Student: The target is a bacterial clan AA aspartic protease.

Target sequence: MIHGNVFGLQAQINLIICLSEPANIEIECVVDTGFEGFLTLPPVVITELGLPYIARIDANLADNSSIGVNVHLATILWQGIEREVAVLAMGSRPLIGTALLADYHLSIDFCDGGTVIVDDIL

Starting nanobody, numbered sequentially along the chain: EVQLVESGGGLVQPGGSLTLSCAASGFTISGYFMAWYRQAPGKKRELVAGILDEDQTNYMDSVKGRFTISRDNAKNSVYLQMNSLRAEDTAVYYCAALHLYNPNLNYWGQGTLVTVSS

This is the structural model for those sequences.
Amino acid sequence: MIHGNVFGLQAQINLIICLSEPANIEIECVVDTGFEGFLTLPPVVITELGLPYIARIDANLADNSSIGVNVHLATILWQGIEREVAVLAMGSRPLIGTALLADYHLSIDFCDGGTVIVDDIL
Amino acid sequence: EVQLVESGGGLVQPGGSLTLSCAASGFTISGYFMAWYRQAPGKKRELVAGILDEDQTNYMDSVKGRFTISRDNAKNSVYLQMNSLRAEDTAVYYCAALHLYNPNLNYWGQGTLVTVSS
């Protein structure tokens, strides 16, 4: 079970990124059910964390356009389990996409301080 | 049953060479990011090399120029050619198939031990 809060009508959760050095860190992410990947991070954050580059792919944007984006690899702690996930180097804010939400229940109370929960489907 | 089976590990002297193989069954590797990871005793598992297609390969810095990853989609297999081996390359090497969009489709092998020792 992962908990977060709504702020500015954005559902936000903290994501743990597992690093060898320095120690693990938490990054505040916006939950974006319109994003079909795992995770986006701003390129500057990827550089600061030293996440290894793995590929370049075409990513489809909300306006149906396509851009080339660099893909990096991160180890995250998700629902108590370490997972290797693809991270798209794009945007100005970290986003969590439907690939991480797959097979989970997402609950959001859309008010300031409202609860965000990601837990098992019952 | 999905399996990734590594082979080719063993004992080798510093400066030697080994070729690791990873045979996939129960799924096709086409479209997967195929990778070799390694884990030395007391250390976290680390990405050594990865390949999405023949033109998109990546290596950790300490192995660049010494290791070469390749894939053969027709044989459903991935390889790691390791040259100029050093003691610090000693580890259990794991083959992984990583799906770029679905973490529930990630698969891992059981690993093969590589020991580099005089």
């Amino acid at each position: 079970m992962i908990h977060g809060n709504v702020f500015g009508l954005q559902a936000q959760i903290n994501l743990i990124i597992c690093l060898s050095e320095p120690a693990n860190i938490e990054i505040e992410c916006v939950v974006d059910t319109g994003f079909e990947g795992f995770l986006t991070l701003p390129p500057v954050v990827i550089t600061e964390l030293g996440l290894p580059y793995i590929a370049r792919i075409d990513a489809n944007l909300a306006d149906n356009s396509s851009i080339g984006v660099n893909v990096h690899l991160a180890t995250i702690l998700w629902q108590g389990i370490e997972r290797e996930v693809a991270v798209l180097a794009m945007g100005s804010r970290p986003l969590i996409g439907t690939a991480l939400l797959a097979d989970y229940h997402l609950s959001i109370d859309f008010c300031d301080g409202g609860t965000v929960i990601v837990d098992d489907i019952l | 049953e999905v399996q990734l089976v590594e082979s080719g590990g063993g004992l080798v002297q510093p400066g030697g060479s080994l070729t690791l193989s990873c045979a996939a069954s129960g799924f096709t590797i086409s479209g997967y990011f195929m990778a070799w990871y390694r884990q030395a005793p007391g250390k976290k598992r680390e990405l050594v090399a990865g390949i999405l297609d023949e033109d998109q390969t990546n290596y950790m810095d300490s192995v660049k120029g010494r290791f070469t990853i390749s894939r053969d989609n027709a044989k459903n297999s991935v390889y790691l050619q390791m040259n100029s081996l050093r003691a610090e390359d000693t580890a259990v090497y794991y083959c992984a198939a990583l799906h770029l969009y679905n973490p529930n489709l990630n698969y891992w092998g059981q690993g093969t031990l590589v020991t580099v020792s005089s």

All structures and binding effects here are predicted by computation, not measured. What does N102W, in the binder's CDR3, do in the first round?

Tutor: Predicted affinity is essentially unchanged, so the starting design remains the baseline. Like Asn102, Trp102 only grazes the target's Phe38. Binder residues Leu100 and Tyr101 pick up contacts with target Ala86 and Ile57, respectively, without a net benefit.

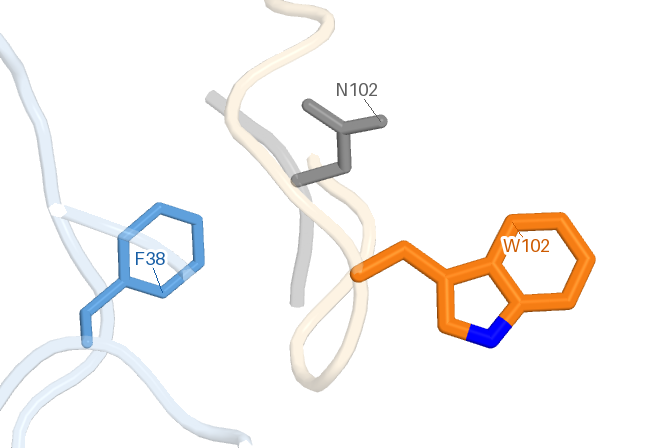
N102W beside target Phe38, with the old side chain gray, the new one orange and the target blue. Here and below, any dashes link polar atoms that lie close in one sampled model; the text counts only contacts that most of the models share.

Student: What about N102Q at the same position?

Tutor: It ranks higher and becomes the baseline. Gln102 still only brushes target Phe38, while binder Leu100 settles against target Ala86. That contact also appears with tryptophan, so the contacts alone don't explain glutamine's advantage.

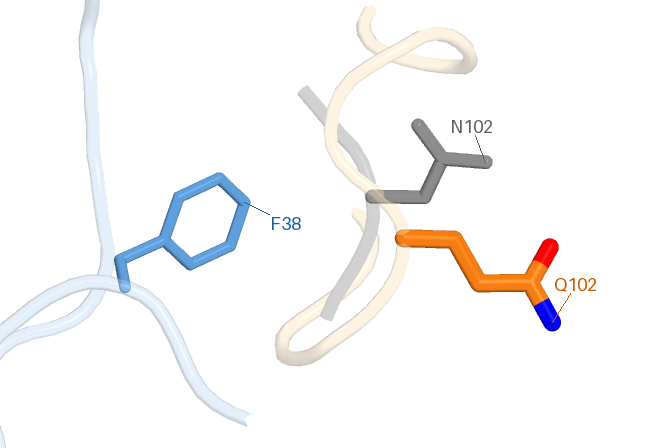
N102Q near the target's Phe38.

Student: And P103R, next door in CDR3?

Tutor: This is predicted to diminish binding, so proline stays. Pro103 rests against target Phe38 and Ala99, which arginine hardly reaches. Binder Asn104 also loses its hydrogen bond to target Asp103, although binder Tyr37 gains one to target Glu84. Proline's rigid ring may hold the loop in shape.

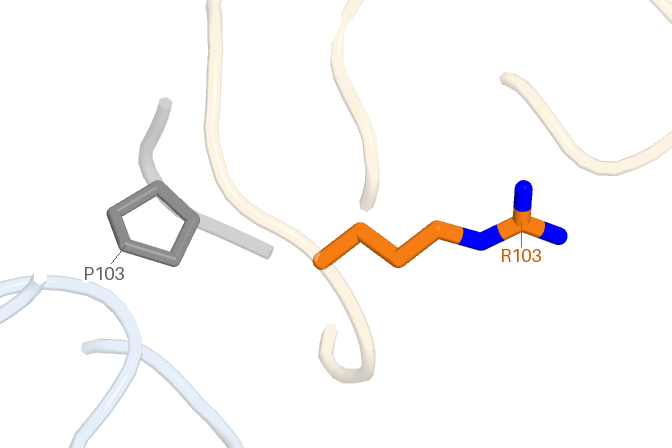
P103R, with the old binder superimposed on the new pose.

Student: How does Q56W in CDR2 fare?

Tutor: Predicted affinity is far lower, and the substitution is dropped. Gln56 lies against target Ala55 and hydrogen-bonds to the backbone of target Arg56. The variant cannot be placed reliably, but a bulky indole plausibly fits poorly where a slim amide meets a strand's backbone.

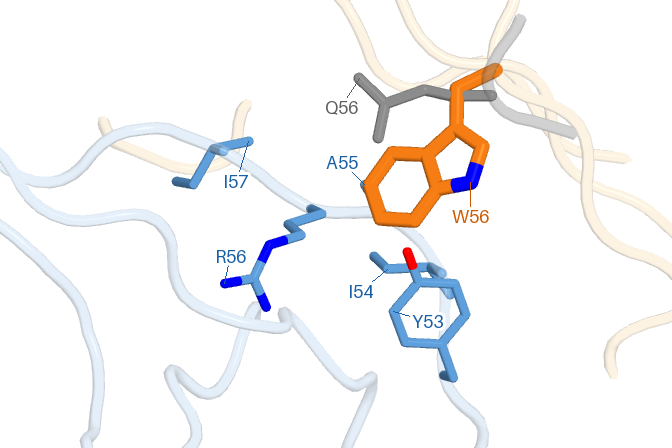
Q56W overlaid on the earlier design's pose, along target residues Tyr53 to Ile57.

Student: What happens when Y101E puts a charge into CDR3?

Tutor: It ranks about level, and the baseline stands. Tyr101 leans on target Ile57, whereas glutamate only skims target Glu36, Phe38, Ile57 and Ala99. Why giving up the ring's packing costs so little is unclear.

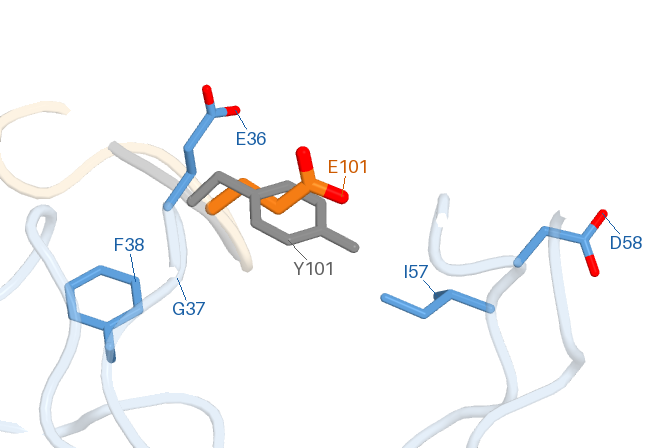
Y101E among target residues including Glu36, Phe38 and Ile57.

Student: And Y101F, which removes just the hydroxyl?

Tutor: The modelled interface improves, and Phe101 is carried forward. It meets target Ile57 just as tyrosine does. A wholly nonpolar ring may suit that hydrophobic neighbor better, though no new contact accounts for the gain.

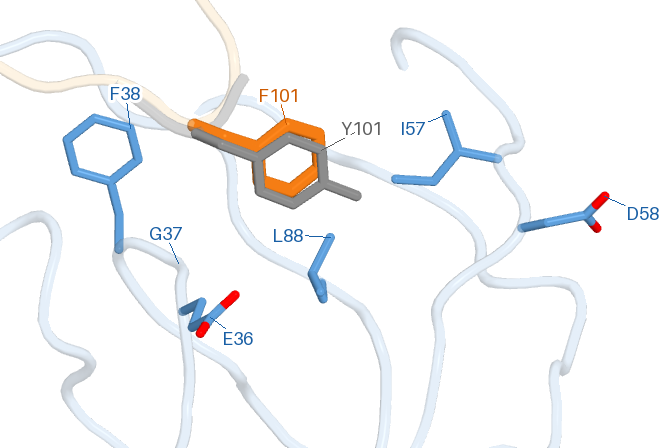
Y101F with target Phe38, Ile57 and Leu88 among its neighbors.

Student: What does L98N do near the start of CDR3?

Tutor: It is predicted to destabilize the complex and is set aside. Leu98 lightly touches target Leu73 and Glu84; asparagine keeps only the faint Glu84 contact. New framework contacts, from binder Tyr37 to target Glu84 and binder Lys44 to target Ser20, don't compensate. The position may prefer a nonpolar side chain.

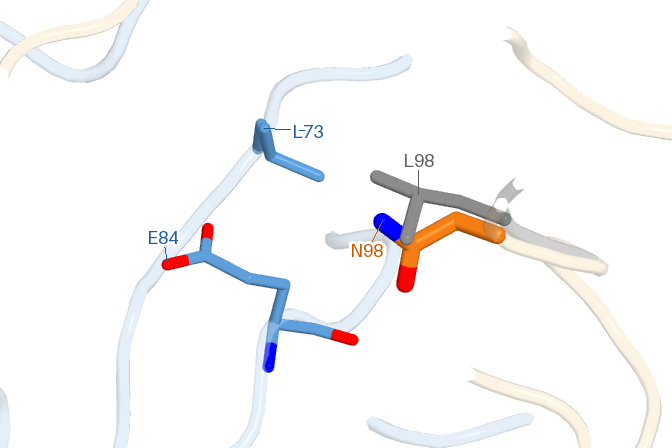
L98N next to target Leu73 and Glu84.

Student: How about L98P?

Tutor: That ranks far lower, so leucine remains. No dependable pose emerges to compare with leucine's light contacts. Although nonpolar, proline restricts the backbone and lacks an amide hydrogen, so it may distort the base of CDR3.

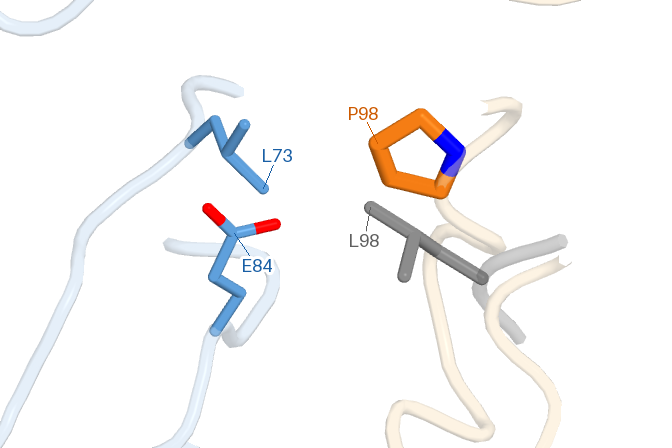
L98P shown with target Leu73 and Glu84.

Student: What comes of F33Y in CDR1?

Tutor: It is predicted to boost binding and joins the baseline. Both rings sit against target Ile54. The added hydroxyl shows no hydrogen bond to the target, so the source of the gain is uncertain; perhaps it suits a partly exposed ring edge.

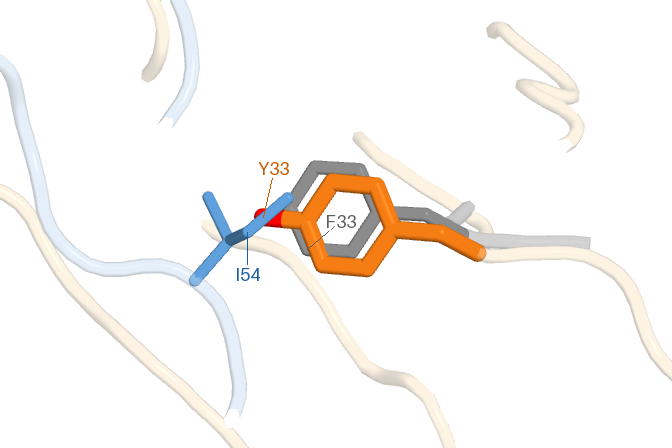
F33Y beside the target's Ile54.

Student: Back in CDR3, what about L100Y?

Tutor: The modelled interface deteriorates sharply, and Leu100 is retained. Leucine contacts target Ala86, while tyrosine also reaches Ile57 and Val71. However, binder Leu52 leaves target Ala55, and binder Asn104 loses its hydrogen bond to target Asp103. The larger ring may win local contact by displacing the rest of the binder.

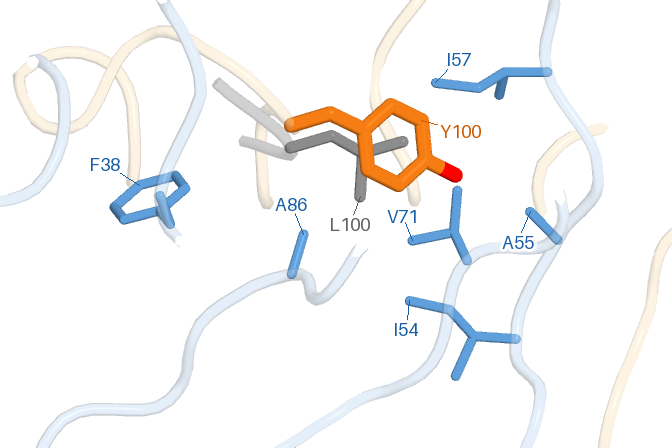
L100Y amid target residues including Ile57, Val71 and Ala86.

Student: How does N58Y in CDR2 compare?

Tutor: Predicted affinity holds about steady, leaving the baseline as it is. Asn58 hydrogen-bonds to the backbone of target Tyr53 and touches Ile54. Tyrosine trades these for packing against target Pro52, and binder Tyr37 loses contact with target Leu73. The gain and losses seem to cancel.

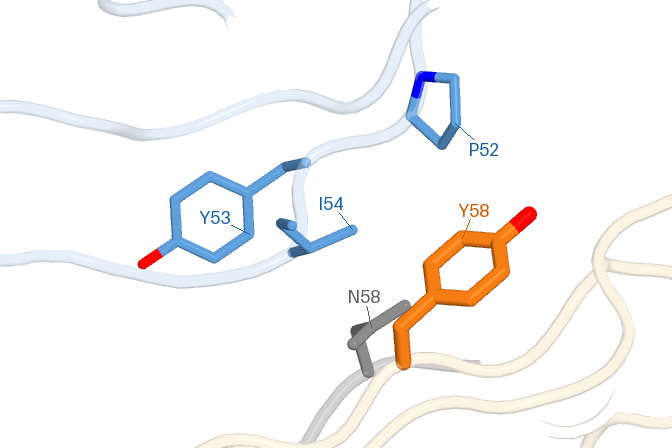
N58Y alongside target Pro52, Tyr53 and Ile54.

Student: And Y33I, replacing the CDR1 ring?

Tutor: Predicted affinity is lower, so Tyr33 stays. Isoleucine still meets target Ile54, but binder Tyr37, Leu100 and Phe101 lose their respective contacts with target Leu73, Ala86 and Ile57. Leu100 shifts to target Val71, and binder Pro103 reaches target Ala102. An aromatic ring here may help seat the surrounding interface.

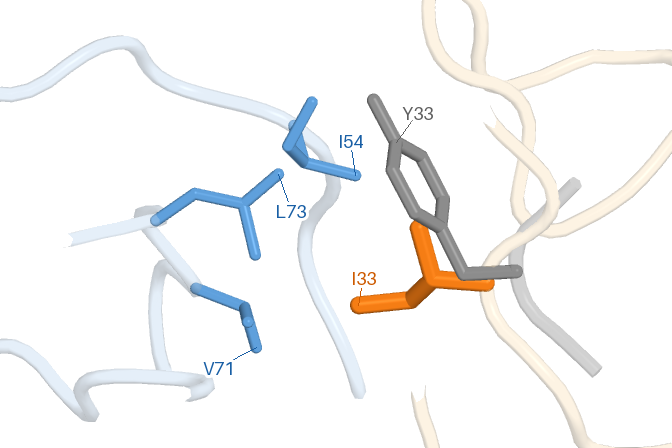
Y33I with target Ile54, Val71 and Leu73.

Student: What does the round with N58W show?

Tutor: This variant ranks lower and is not kept. Tryptophan lies against target Pro52 and Tyr53, giving up asparagine's hydrogen bond and Ile54 contact. Binder Phe101 gains target Leu88, binder Pro103 exchanges target Phe38 for Ala102, and binder Leu52 loses target Ala55. Since tyrosine is tolerated, the indole may simply be too large.

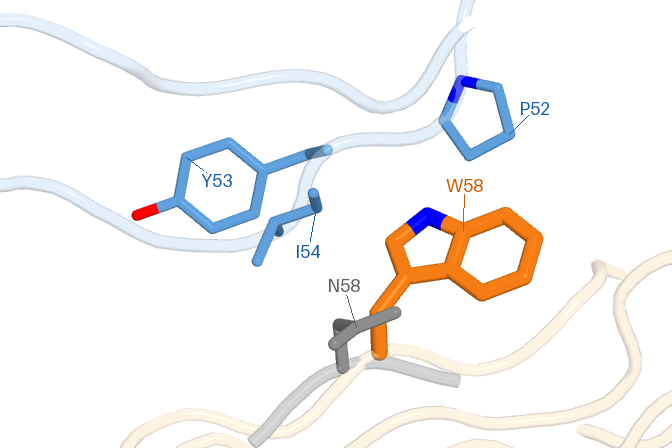
N58W near target Pro52, Tyr53 and Ile54.

Student: What is the effect of Q102P in CDR3?

Tutor: The substitution is predicted to diminish binding, so Gln102 remains. Where glutamine skims target Phe38, proline presses against target Ala99. Binder Pro103 then loses both those partners, with neighboring Asn104 taking over Phe38, and binder Leu52 parts from target Ala55. Consecutive prolines may bend the loop unfavorably.

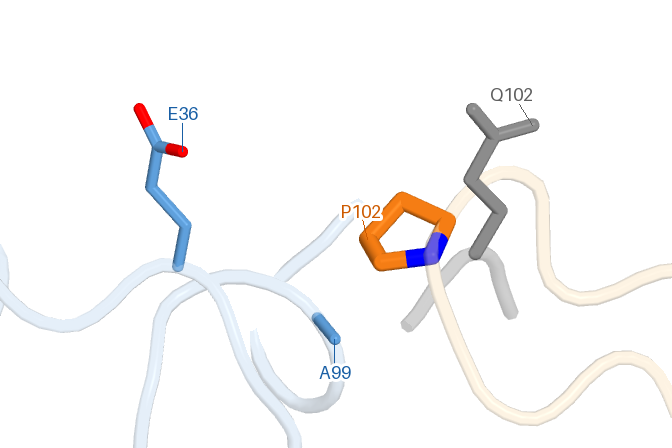
Q102P with target Glu36 and Ala99.

Student: And H99N, in the same loop?

Tutor: It is predicted to stabilize the complex and becomes the baseline. His99 has only a glancing contact with target Phe38, whereas the backbone of Asn99 hydrogen-bonds to target Arg83. Binder Leu100 adds packing against target Leu73, Glu84 and Val85, while binder Tyr37, Leu52 and Pro103 release target Leu73, Ala55 and Phe38, respectively. Because the new bond uses the backbone, the smaller side chain probably acts by letting CDR3 resettle.

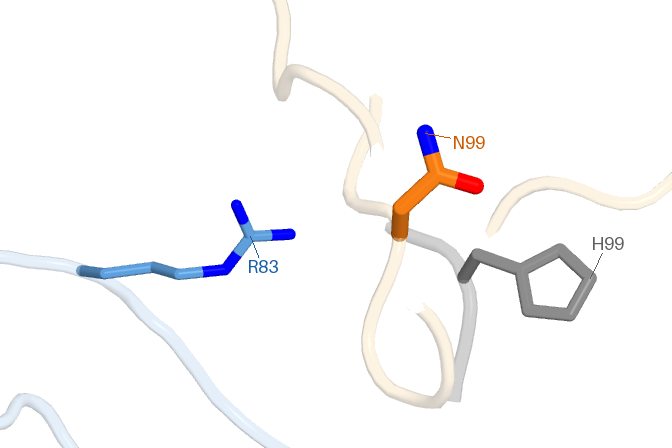
H99N beside the target's Arg83.

Student: What does P103I do on that background?

Tutor: Predicted affinity is much lower, so proline is kept. Pro103 now touches target Ala102 and accepts a hydrogen bond from target Arg83 through its backbone; isoleucine finds no lasting partner. Binder Asn99 also loses its Arg83 bond, and binder Leu98 and Leu100 lose target Glu84 and Leu73, respectively. A new bond from binder Asn106 to Glu84's backbone doesn't offset this. As with P103R, removing the ring may loosen the loop.

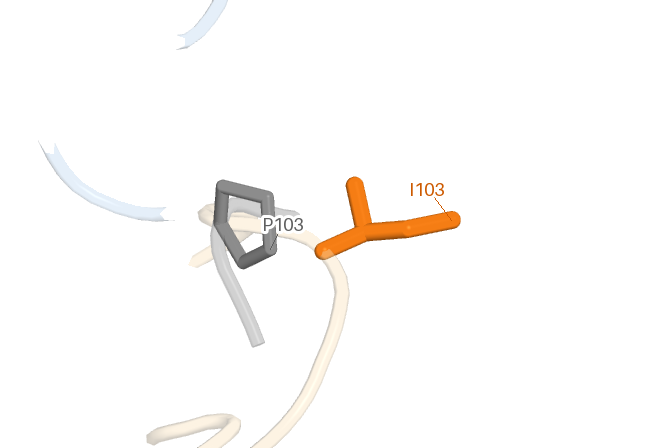
P103I, with the old binder overlaid on the new pose.

Student: How does N58D in CDR2 turn out?

Tutor: It ranks far lower, and Asn58 stays. Asparagine rests on target Ile54 in the baseline, while the aspartate variant yields no trustworthy pose. The two are nearly the same size, which suggests that negative charge is costly beside this nonpolar patch.

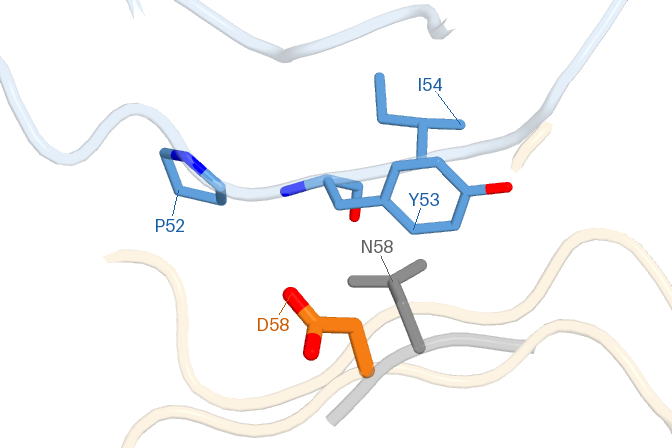
N58D shown with target Pro52, Tyr53 and Ile54.

Student: Which design is best overall?

Tutor: The one carrying F33Y+H99N+Y101F+N102Q. It ranks far higher than the start, and its interface is predicted with confidence.

Final sequence: EVQLVESGGGLVQPGGSLTLSCAASGFTISGYYMAWYRQAPGKKRELVAGILDEDQTNYMDSVKGRFTISRDNAKNSVYLQMNSLRAEDTAVYYCAALNLFQPNLNYWGQGTLVTVSS

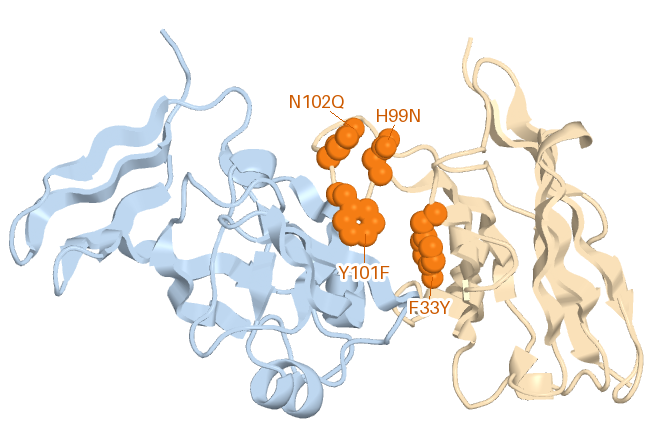
The final complex, with the target pale blue, the binder pale orange and side chains that differ from the start as orange spheres.

Student: So what does this target want from a binder?

Tutor: The predictions favor nonpolar packing across the target's strands. Binder Leu100 covers target Leu73 and Glu84 through Ala86, pairing its backbone with that of Ala86, while binder Phe101 covers target Ile57, Val71 and Ala86. Binder position 33 does best with an aromatic ring, preferably tyrosine, against target Ile54, and position 98 with leucine beside target Glu84.

They also favor a CDR3 that offers its backbone to target Arg83, as binder Asn99, Gln102, Pro103 and Asn104 all do. In CDR2, neutral amides serve well: Gln56 bonds to the backbone of target Arg56, and Asn58 touches target Ile54. The framework contributes too, with Arg45 forming a salt bridge to target Glu84, Trp108 resting on that same residue, Lys44 bonding to the backbone of target Leu19, and Leu47 meeting target Pro52 and Leu73.

In the binder, the predictions argue against tryptophan at 56 or 58, aspartate at 58, isoleucine at 33, tyrosine at 100, asparagine at 98, new prolines at 98 or 102, and replacing Pro103. Extra contact at one position can come at the expense of the interface around it.